The starting design was a 125-residue nanobody directed at a protein-tyrosine-phosphatase from Sinobaca. It sat with its CDR2 and CDR3 loops against a largely loop-built patch of the target. All structures and binding effects described here were computed, and none was measured.

Target sequence: MKTHVLFVCLGNICRSPIAEAVFRSCAAAENLENAVKIESCGLGDWHIGRPPHEKTLEVLNEHQINTSELKASLFDKTKVSKDTYIIVMDDENEQTVRSLISPDSVKAVHKLLDFHPEIQTGTDVPDPYFSGDFSGVYDMIEQSCKPLLNWVRKREGL

Starting nanobody: QVQLVESGGGVVQTGDSLMLSCTVSGHTVSDYTMGWFRQTPRKQREFVAAIGGLSGMTIYGNSVKGRFTVSRDNAKNMVYLRMNSLKPEDTAVYFCAVKEDYGGNLLDYDDWDYWGQGTQVTVSS

Modelled complex:
């Protein structure tokens, strides 16, 4: 019965690793890193077993965020449960996840930026893999992680 | 030995559709990431599309997303690229490729392991 937060993007080398690492840092700062299982994964299998993109590592290191345990993995529906909050990066991620699981098999499915304090609900985290804007993506994700943690804490009584 | 043979290229008009095929031997297409690149004279190969072996998920270069579809037929061990709404800018030699591992950069042609000989697509205005 351990609360599980699973960040999902397409490749698991750019967006969801940032979310995992920053969220873990937020949880550690509040002594919650052992109360919440924090992971990320990808919907595509192109990078399984790889560390994040070099620019992802760059931006995380610039902000003093630990990257040593980040490793790409494929979404596995047998490893989610009713304790799992699935946090996706964009509409395509959401539609794919919902096609792979039944609605009642997890606690919730939400887009990360729905937790951003200033960005309109329903906005996607853009994929920096093609755009090259890793710093902008970091800022969006970073500002969403603490509100997300507070929301999970309230729902789970942590 | 891994071999990839492209077919289906040709000369078409702006707005037409075309489907390229890639026959693969020596590897099972569902075990590996398969992809398409294209090359115009005096330029490096440009990533077009890929399909993941295990997941079956597809990814597209920005210039072709919404117009091109990569797919595969596991029984025939073939990979396809359906190209719709073709533009003169799509004129290129198209290459099928295999990426054997998860290393490197999907967009970097140097990180792909086996290549076909290419098939020419020419889009007339």
């Amino acid at each position: 019965m351990k609360t599980h937060v699973l960040f999902v993007c397409l490749g698991n080398i750019c967006r969801s690793p940032i979310a995992e690492a920053v969220f873990r840092s937020c949880a550690a700062a509040e002594n919650l890193e052992n109360a919440v299982k924090i992971e990320s994964c990808g919907l595509g299998d192109w990078h399984i077993g790889r560390p994040p993109h070099e620019k992802t590592l760059e931006v995380l290191n610039e902000h003093q965020i630990n990257t040593s345990e980040l490793k790409a993995s494929l979404f596995d529906k047998t490893k989610v449960s009713k304790d799992t909050y699935i946090i996706v990066m964009d509409d395509e991620n959401e539609q794919t996840v919902r096609s792979l699981i039944s609605p009642d098999s997890v606690k919730a499915v939400h887009k990360l930026l729905d937790f951003h304090p200033e960005i309109q609900t329903g906005t996607d985290v853009p994929d920096p893999y093609f755009s090259g804007d890793f710093s902008g993506v970091y800022d969006m994700i970073e500002q969403s992680c603490k509100p997300l943690l507070n929301w999970v804490r309230k729902r789970e009584g942590l | 030995q891994v071999q990839l043979v492209e077919s289906g290229g040709g000369v078409v008009q702006t707005g037409d559709s075309l489907m390229l095929s890639c026959t693969v031997s020596g590897h099972t297409v569902s075990d590996y990431t398969m992809g398409w690149f294209r090359q115009t004279p005096r330029k490096q190969r440009e990533f077009v599309a890929a399909i993941g072996g295990l997941s079956g998920m597809t990814i597209y270069g920005n210039s072709v997303k919404g117009r091109f579809t990569v797919s595969r037929d596991n029984a025939k061990n073939m990979v396809y690229l359906r190209m719709n709404s073709l533009k003169p800018e799509d004129t290129a030699v198209y290459f099928c490729a295999v990426k054997e591992d998860y290393g490197g950069n999907l967009l970097d042609y140097d990180d792909w392991d086996y290549w076909g000989q290419g098939t020419q697509v020419t889009v007339s205005s």

Residues are numbered sequentially along each chain, without an antibody numbering scheme. In CDR2, the binder's Gly53, Leu54 and Ser55 hydrogen-bonded to the target's Asp45. The target's Trp46 was surrounded by the binder's Thr33, Met57, Ile59, Tyr102 and Leu106. Nearby, the binder's Ile59 and Leu107 lay against the target's helical Tyr129 and Phe130, while framework Lys65 formed a salt bridge with the target's Glu92. Each round mutated the parent, meaning the best design up to that point.

The first round changed isoleucine 59 to phenylalanine in CDR2, and the predicted outcome for target engagement was a loss. Isoleucine had nestled among the target's Leu10, Trp46, Tyr129 and Phe130. The variant could not be placed reliably, so its contacts are unknown, but a rigid ring may have been too large for that hydrophobic space. The parent was kept.

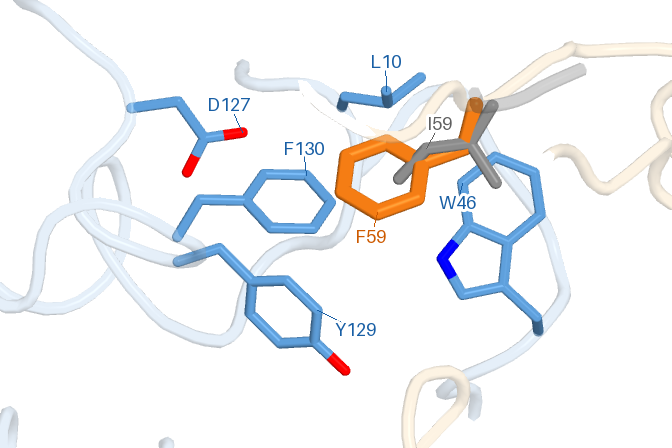
Isoleucine 59 to phenylalanine near the target's Leu10, Trp46, Tyr129 and Phe130, with the old side chain gray, the new one orange and target residues blue. Throughout, dashed lines are the polar contacts of just the one model drawn; a bond that most other predictions lack is treated as absent in the text.

The serine 55 to threonine variant, also in CDR2, was predicted to perform better than the parent. Threonine kept hydrogen bonds to the target's Asp45, though it gave up the one to that residue's backbone and the packing against Gly44. It now touched the target's Leu74, and the backbone of the binder's Gly104 gained a hydrogen bond to the target's Arg50. The added methyl group probably supplied nonpolar contact while the hydroxyl still served the aspartate. This variant became the parent.

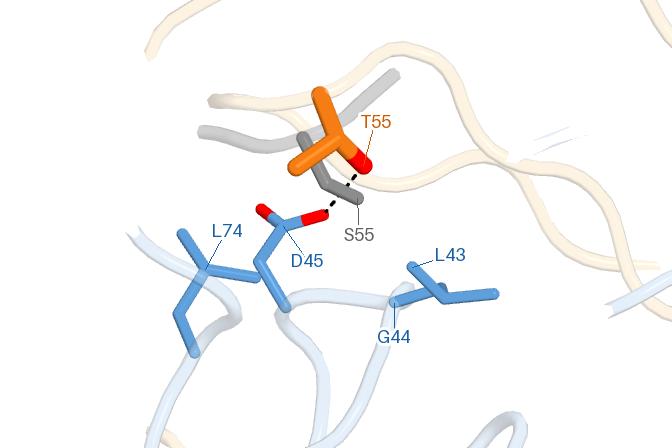
Serine 55 to threonine beside the target's Gly44, Asp45 and Leu74.

The computed result of glycine 53 to isoleucine was a loss of binding. The backbone of this CDR2 glycine had hydrogen-bonded to the target's Asp45, whereas isoleucine only grazed it. A branched side chain may have disturbed the loop shape that presented the backbone. The mutation was dropped.

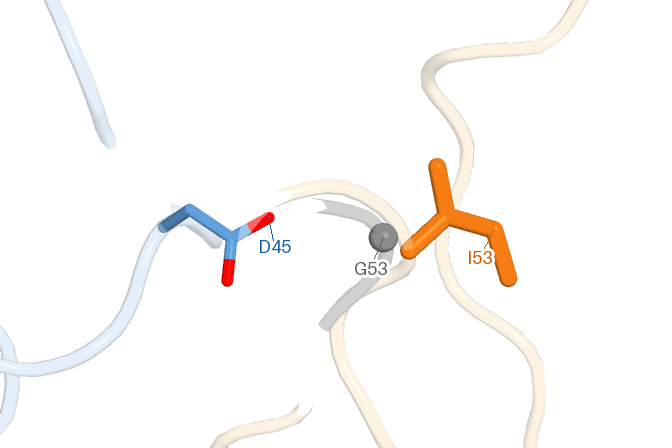
Glycine 53 to isoleucine next to the target's Asp45.

For glycine 52 to tyrosine, binding was expected to fall sharply. This CDR2 glycine had made only marginal contact with the target's Asp45 and Trp46, which could suggest a gap to fill. With tyrosine, however, no dependable binding arrangement emerged, and the parent stood.

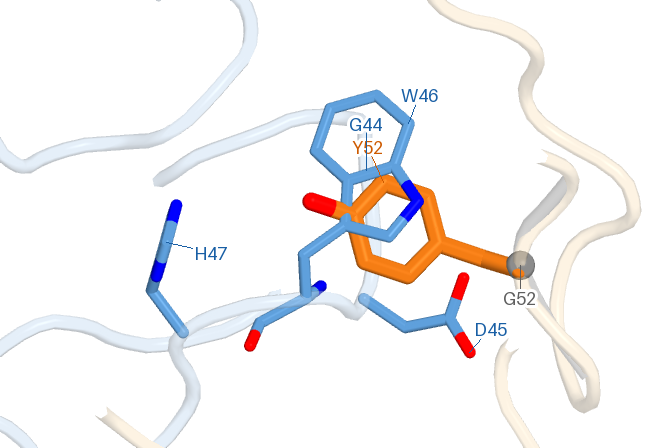
Glycine 52 to tyrosine, laid onto the parent's pose, near the target's Asp45, Trp46 and His47.

Glycine 52 to methionine was predicted to leave the binder far less able to bind. Methionine is slimmer and more flexible than tyrosine, yet its position near the target's Asp45 and Trp46 was equally uncertain. Ring rigidity alone therefore seemed an unlikely explanation, and the variant was discarded.

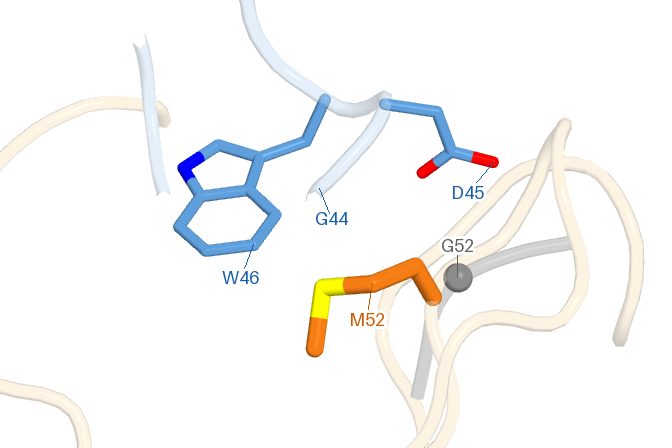
Glycine 52 to methionine near the target's Gly44, Asp45 and Trp46.

Incorporating glycine 52 to phenylalanine greatly reduced the modelled affinity, again without a trustworthy pose. Taken together, these substitutions suggested that the glycine's faint contact with the target's Asp45 and Trp46 did not signal usable room. The loop may have needed its small size or its backbone freedom, and Gly52 stayed.

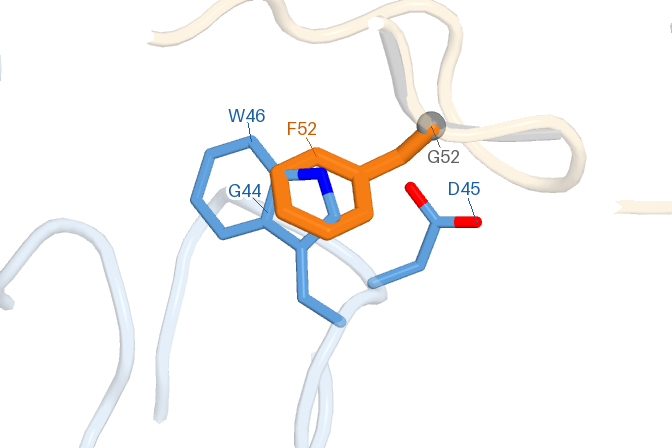
Glycine 52 to phenylalanine, laid onto the parent's pose, near the target's Gly44, Asp45 and Trp46.

In CDR3, asparagine 105 to aspartate brought a predicted improvement in engagement. Both residues hydrogen-bonded to the target's Tyr129 and rested against it, and the binder's Leu106 gained contact with the target's His47. A carboxylate can be a stronger hydrogen-bond acceptor than an amide, which may have helped, although the contacts at position 105 did not themselves explain the gain. Asp105 was carried forward.

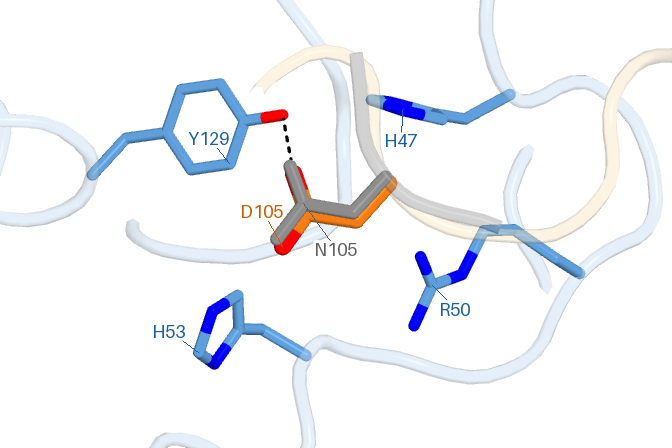
Asparagine 105 to aspartate with the target's His47, Arg50, His53 and Tyr129.

The neighboring glycine 104 to lysine variant outperformed the parent in the predictions. The glycine's backbone hydrogen bond to the target's Arg50 disappeared, and lysine merely brushed Trp46, His47 and Arg50. The benefit probably came from a resettling of CDR3. The binder's Lys99 gained a hydrogen bond to the backbone of the target's Trp46. The binder's Leu106 exchanged packing against the target's His47 for a backbone hydrogen bond to it, and leaned on Tyr129 as Asp105 ceased to. This became the new parent.

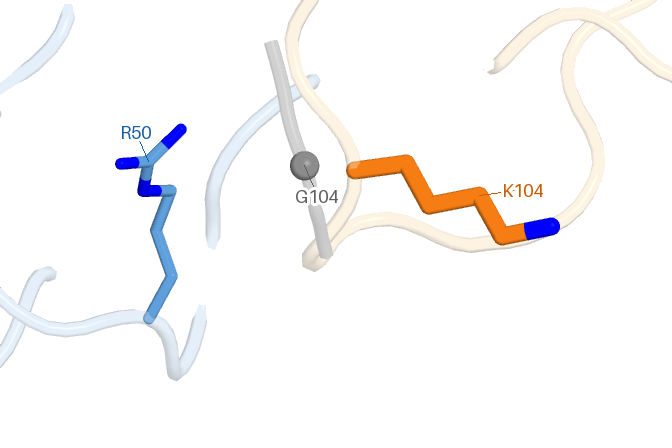
Glycine 104 to lysine near the target's Arg50.

Tyrosine 102 to arginine, in CDR3, produced no real change in computed binding. Tyrosine had lain along the target's Asp45, Trp46, His47 and Ile48. Arginine kept contact with the last three, formed a salt bridge with Asp45 and hydrogen-bonded to its backbone. The new polar interactions may only have offset the lost ring and the cost of stripping water from charged groups. The parent was retained.

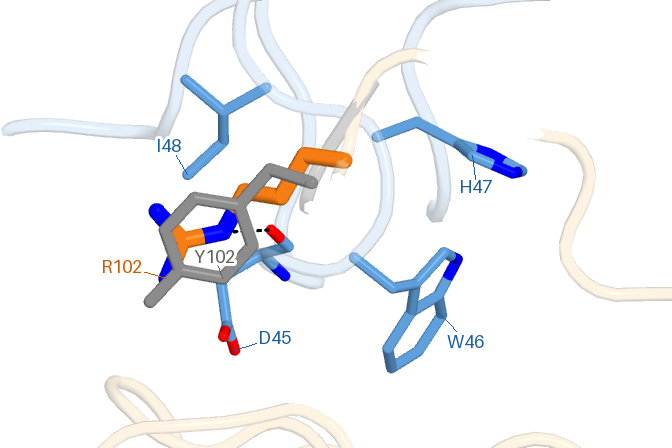
Tyrosine 102 to arginine along the target's Asp45, Trp46, His47 and Ile48.

For methionine 57 to phenylalanine, back in CDR2, the expectation was a steep fall in binding. Methionine had fitted against the target's Leu43, Gly44, Trp46 and Thr96. Phenylalanine kept Leu43 and Thr96 and reached the target's Leu100, but left Gly44 and Trp46. The ring apparently could not follow the contour that a flexible chain had traced, and it was not adopted.

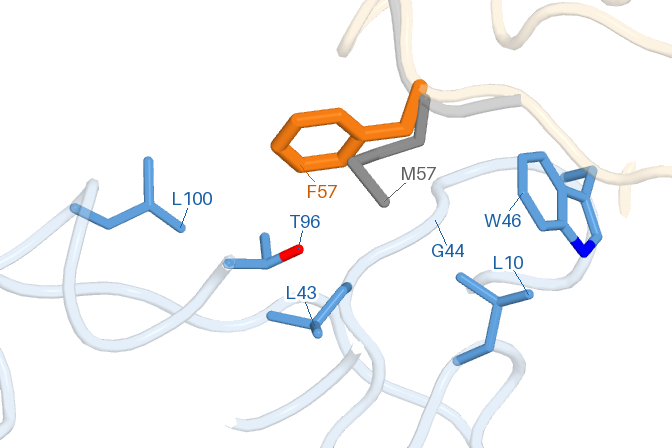
Methionine 57 to phenylalanine among the target's Leu43, Gly44, Trp46, Thr96 and Leu100.

Methionine 57 to histidine was predicted to leave the binder much less able to bind. Histidine preserved contact with the target's Leu43, Trp46 and Thr96 and added Leu10, so losing Trp46 could not account for both results at this position. Both rings lost the target's Gly44, pointing to shape as the likely problem, and histidine also brought polarity into a mostly nonpolar site. Met57 remained.

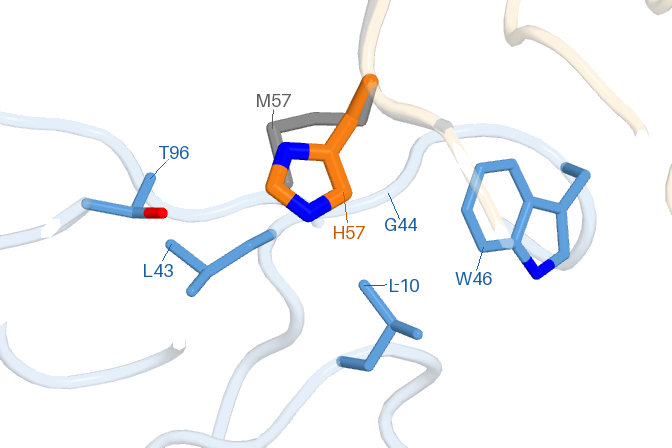
Methionine 57 to histidine among the target's Leu10, Leu43, Gly44, Trp46 and Thr96.

Incorporating isoleucine 59 to leucine lowered the predicted affinity. Leucine still met the target's Trp46, Tyr129 and Phe130 but no longer reached Leu10, and renewed packing of the binder's Asp105 on Tyr129 did not compensate. Since both leucine and phenylalanine fared worse, the site seemed to select for isoleucine's branching as well as its hydrophobicity. The parent was unchanged.

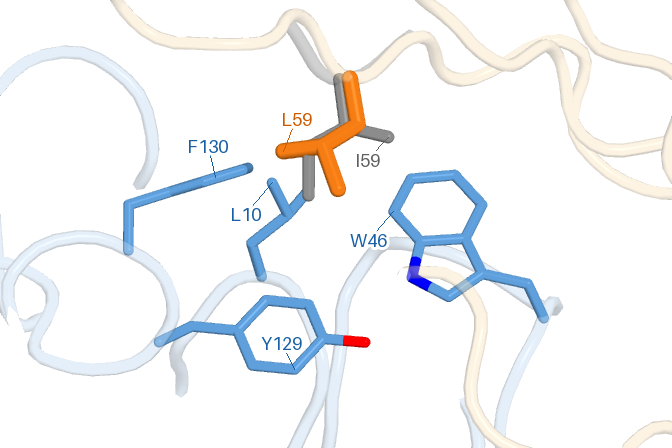
Isoleucine 59 to leucine with the target's Leu10, Trp46, Tyr129 and Phe130.

The modelled outcome of tyrosine 102 to histidine was essentially no change in engagement. Histidine stayed against the target's Trp46, His47 and Ile48, and replaced packing on Asp45 with a hydrogen bond to its backbone. As with arginine, a flat, polar group able to cover this stretch appeared sufficient. Tyrosine was kept.

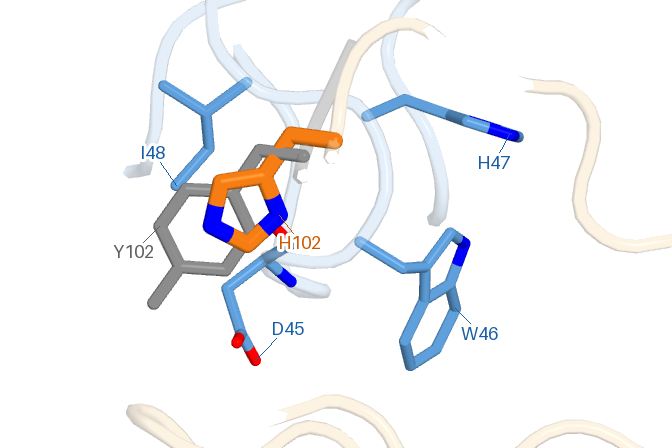
Tyrosine 102 to histidine along the target's Asp45, Trp46, His47 and Ile48.

The leucine 107 to asparagine variant, in CDR3, was computed to perform worse than the parent. Asparagine still touched the target's Tyr129 and Phe130, but the backbone hydrogen bond to Tyr129 was gone. So were the bonds from the binder's Lys99 and Leu106 to the target's Trp46 and His47. A polar amide was probably a poorer partner for the aromatic rings and let the loop shift. The mutation was set aside.

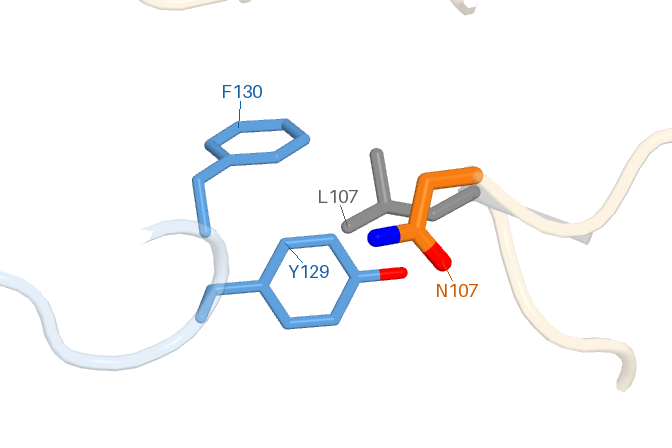
Leucine 107 to asparagine against the target's Tyr129 and Phe130.

The predicted result of threonine 55 to tyrosine was a large loss of binding. Tyrosine kept the target's Leu74, reached Phe75 and Leu100, and hydrogen-bonded to the Phe75 backbone, but it abandoned Asp45. The binder's Met57 picked up the target's Leu10, while Leu54 lost its packing on Asp45 and Lys65 lost its salt bridge to Glu92. The bulky ring seemed to have displaced the binder, trading central interactions for peripheral ones. Thr55 stayed.

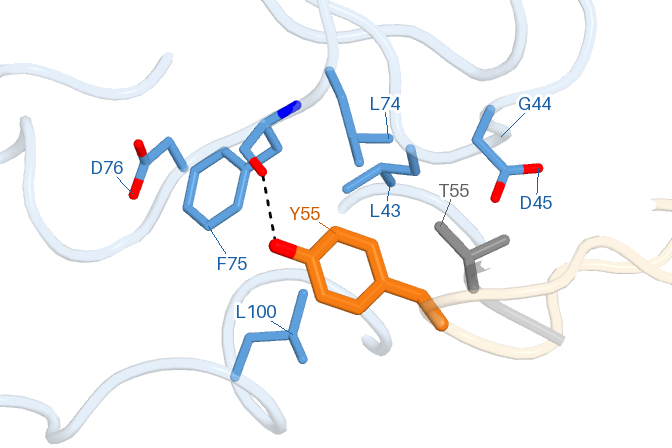
Threonine 55 to tyrosine near the target's Asp45, Leu74, Phe75 and Leu100.

For lysine 99 to phenylalanine, in CDR3, binding was expected to rise. Lysine's hydrogen bond to the backbone of the target's Trp46 gave way to ring packing against Trp46 and His47. The binder's Tyr102 let go of the target's Ile48 but gained a hydrogen bond to Asp45, and the Lys104 backbone bonded to the target's His47 and Arg50. An aromatic group probably suited these rings better than a charged one and helped seat the loop. The mutation was kept.

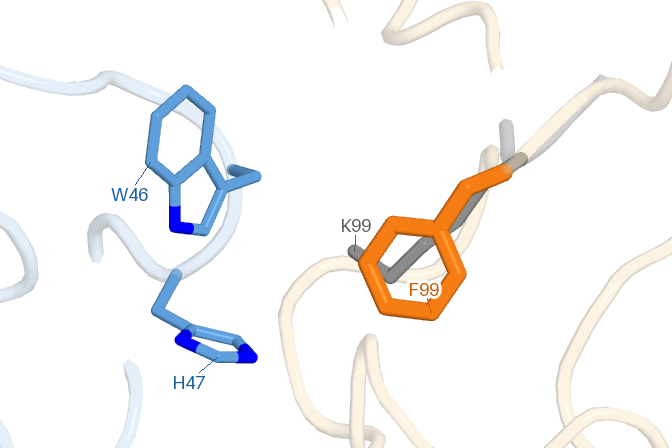
Lysine 99 to phenylalanine against the target's Trp46 and His47.

That variant was the best design overall, combining serine 55 to threonine, asparagine 105 to aspartate, glycine 104 to lysine and lysine 99 to phenylalanine. It was predicted to bind far better than the starting design, with a confidently modelled interface.

Final nanobody: QVQLVESGGGVVQTGDSLMLSCTVSGHTVSDYTMGWFRQTPRKQREFVAAIGGLTGMTIYGNSVKGRFTVSRDNAKNMVYLRMNSLKPEDTAVYFCAVFEDYGKDLLDYDDWDYWGQGTQVTVSS

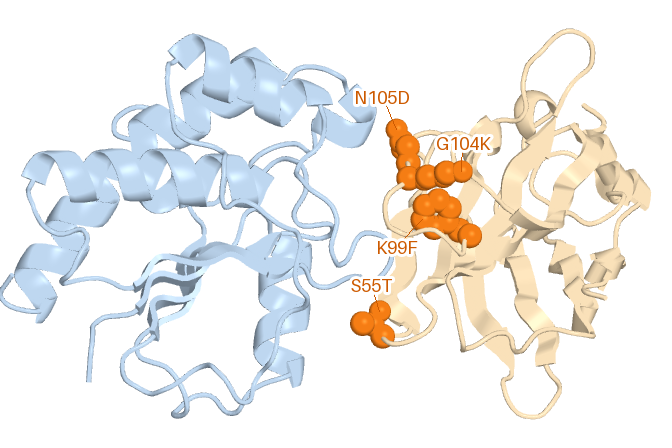
The final complex, with the target pale blue, the binder pale orange and side chains that differ from the start as orange spheres.

The predictions favored a binder that hydrogen-bonded to the target's Asp45, enclosed Trp46 and covered Tyr129 and Phe130. In the binder's CDR2, that meant glycine at 52 and 53, a small hydroxyl-bearing residue at 55, preferably threonine, flexible methionine at 57 and isoleucine at 59. In CDR3, they favored an aromatic ring at 99, aspartate at 105 facing the target's Tyr129, and hydrophobic leucine at 107. Lysine at 104 seemed to help through the loop's backbone, while position 102 accepted tyrosine, arginine or histidine about equally. The changes to avoid were bulk at 52, 53 or 55, rings at 57 or 59, even the modest reshaping of 59 to leucine, and a polar amide at 107.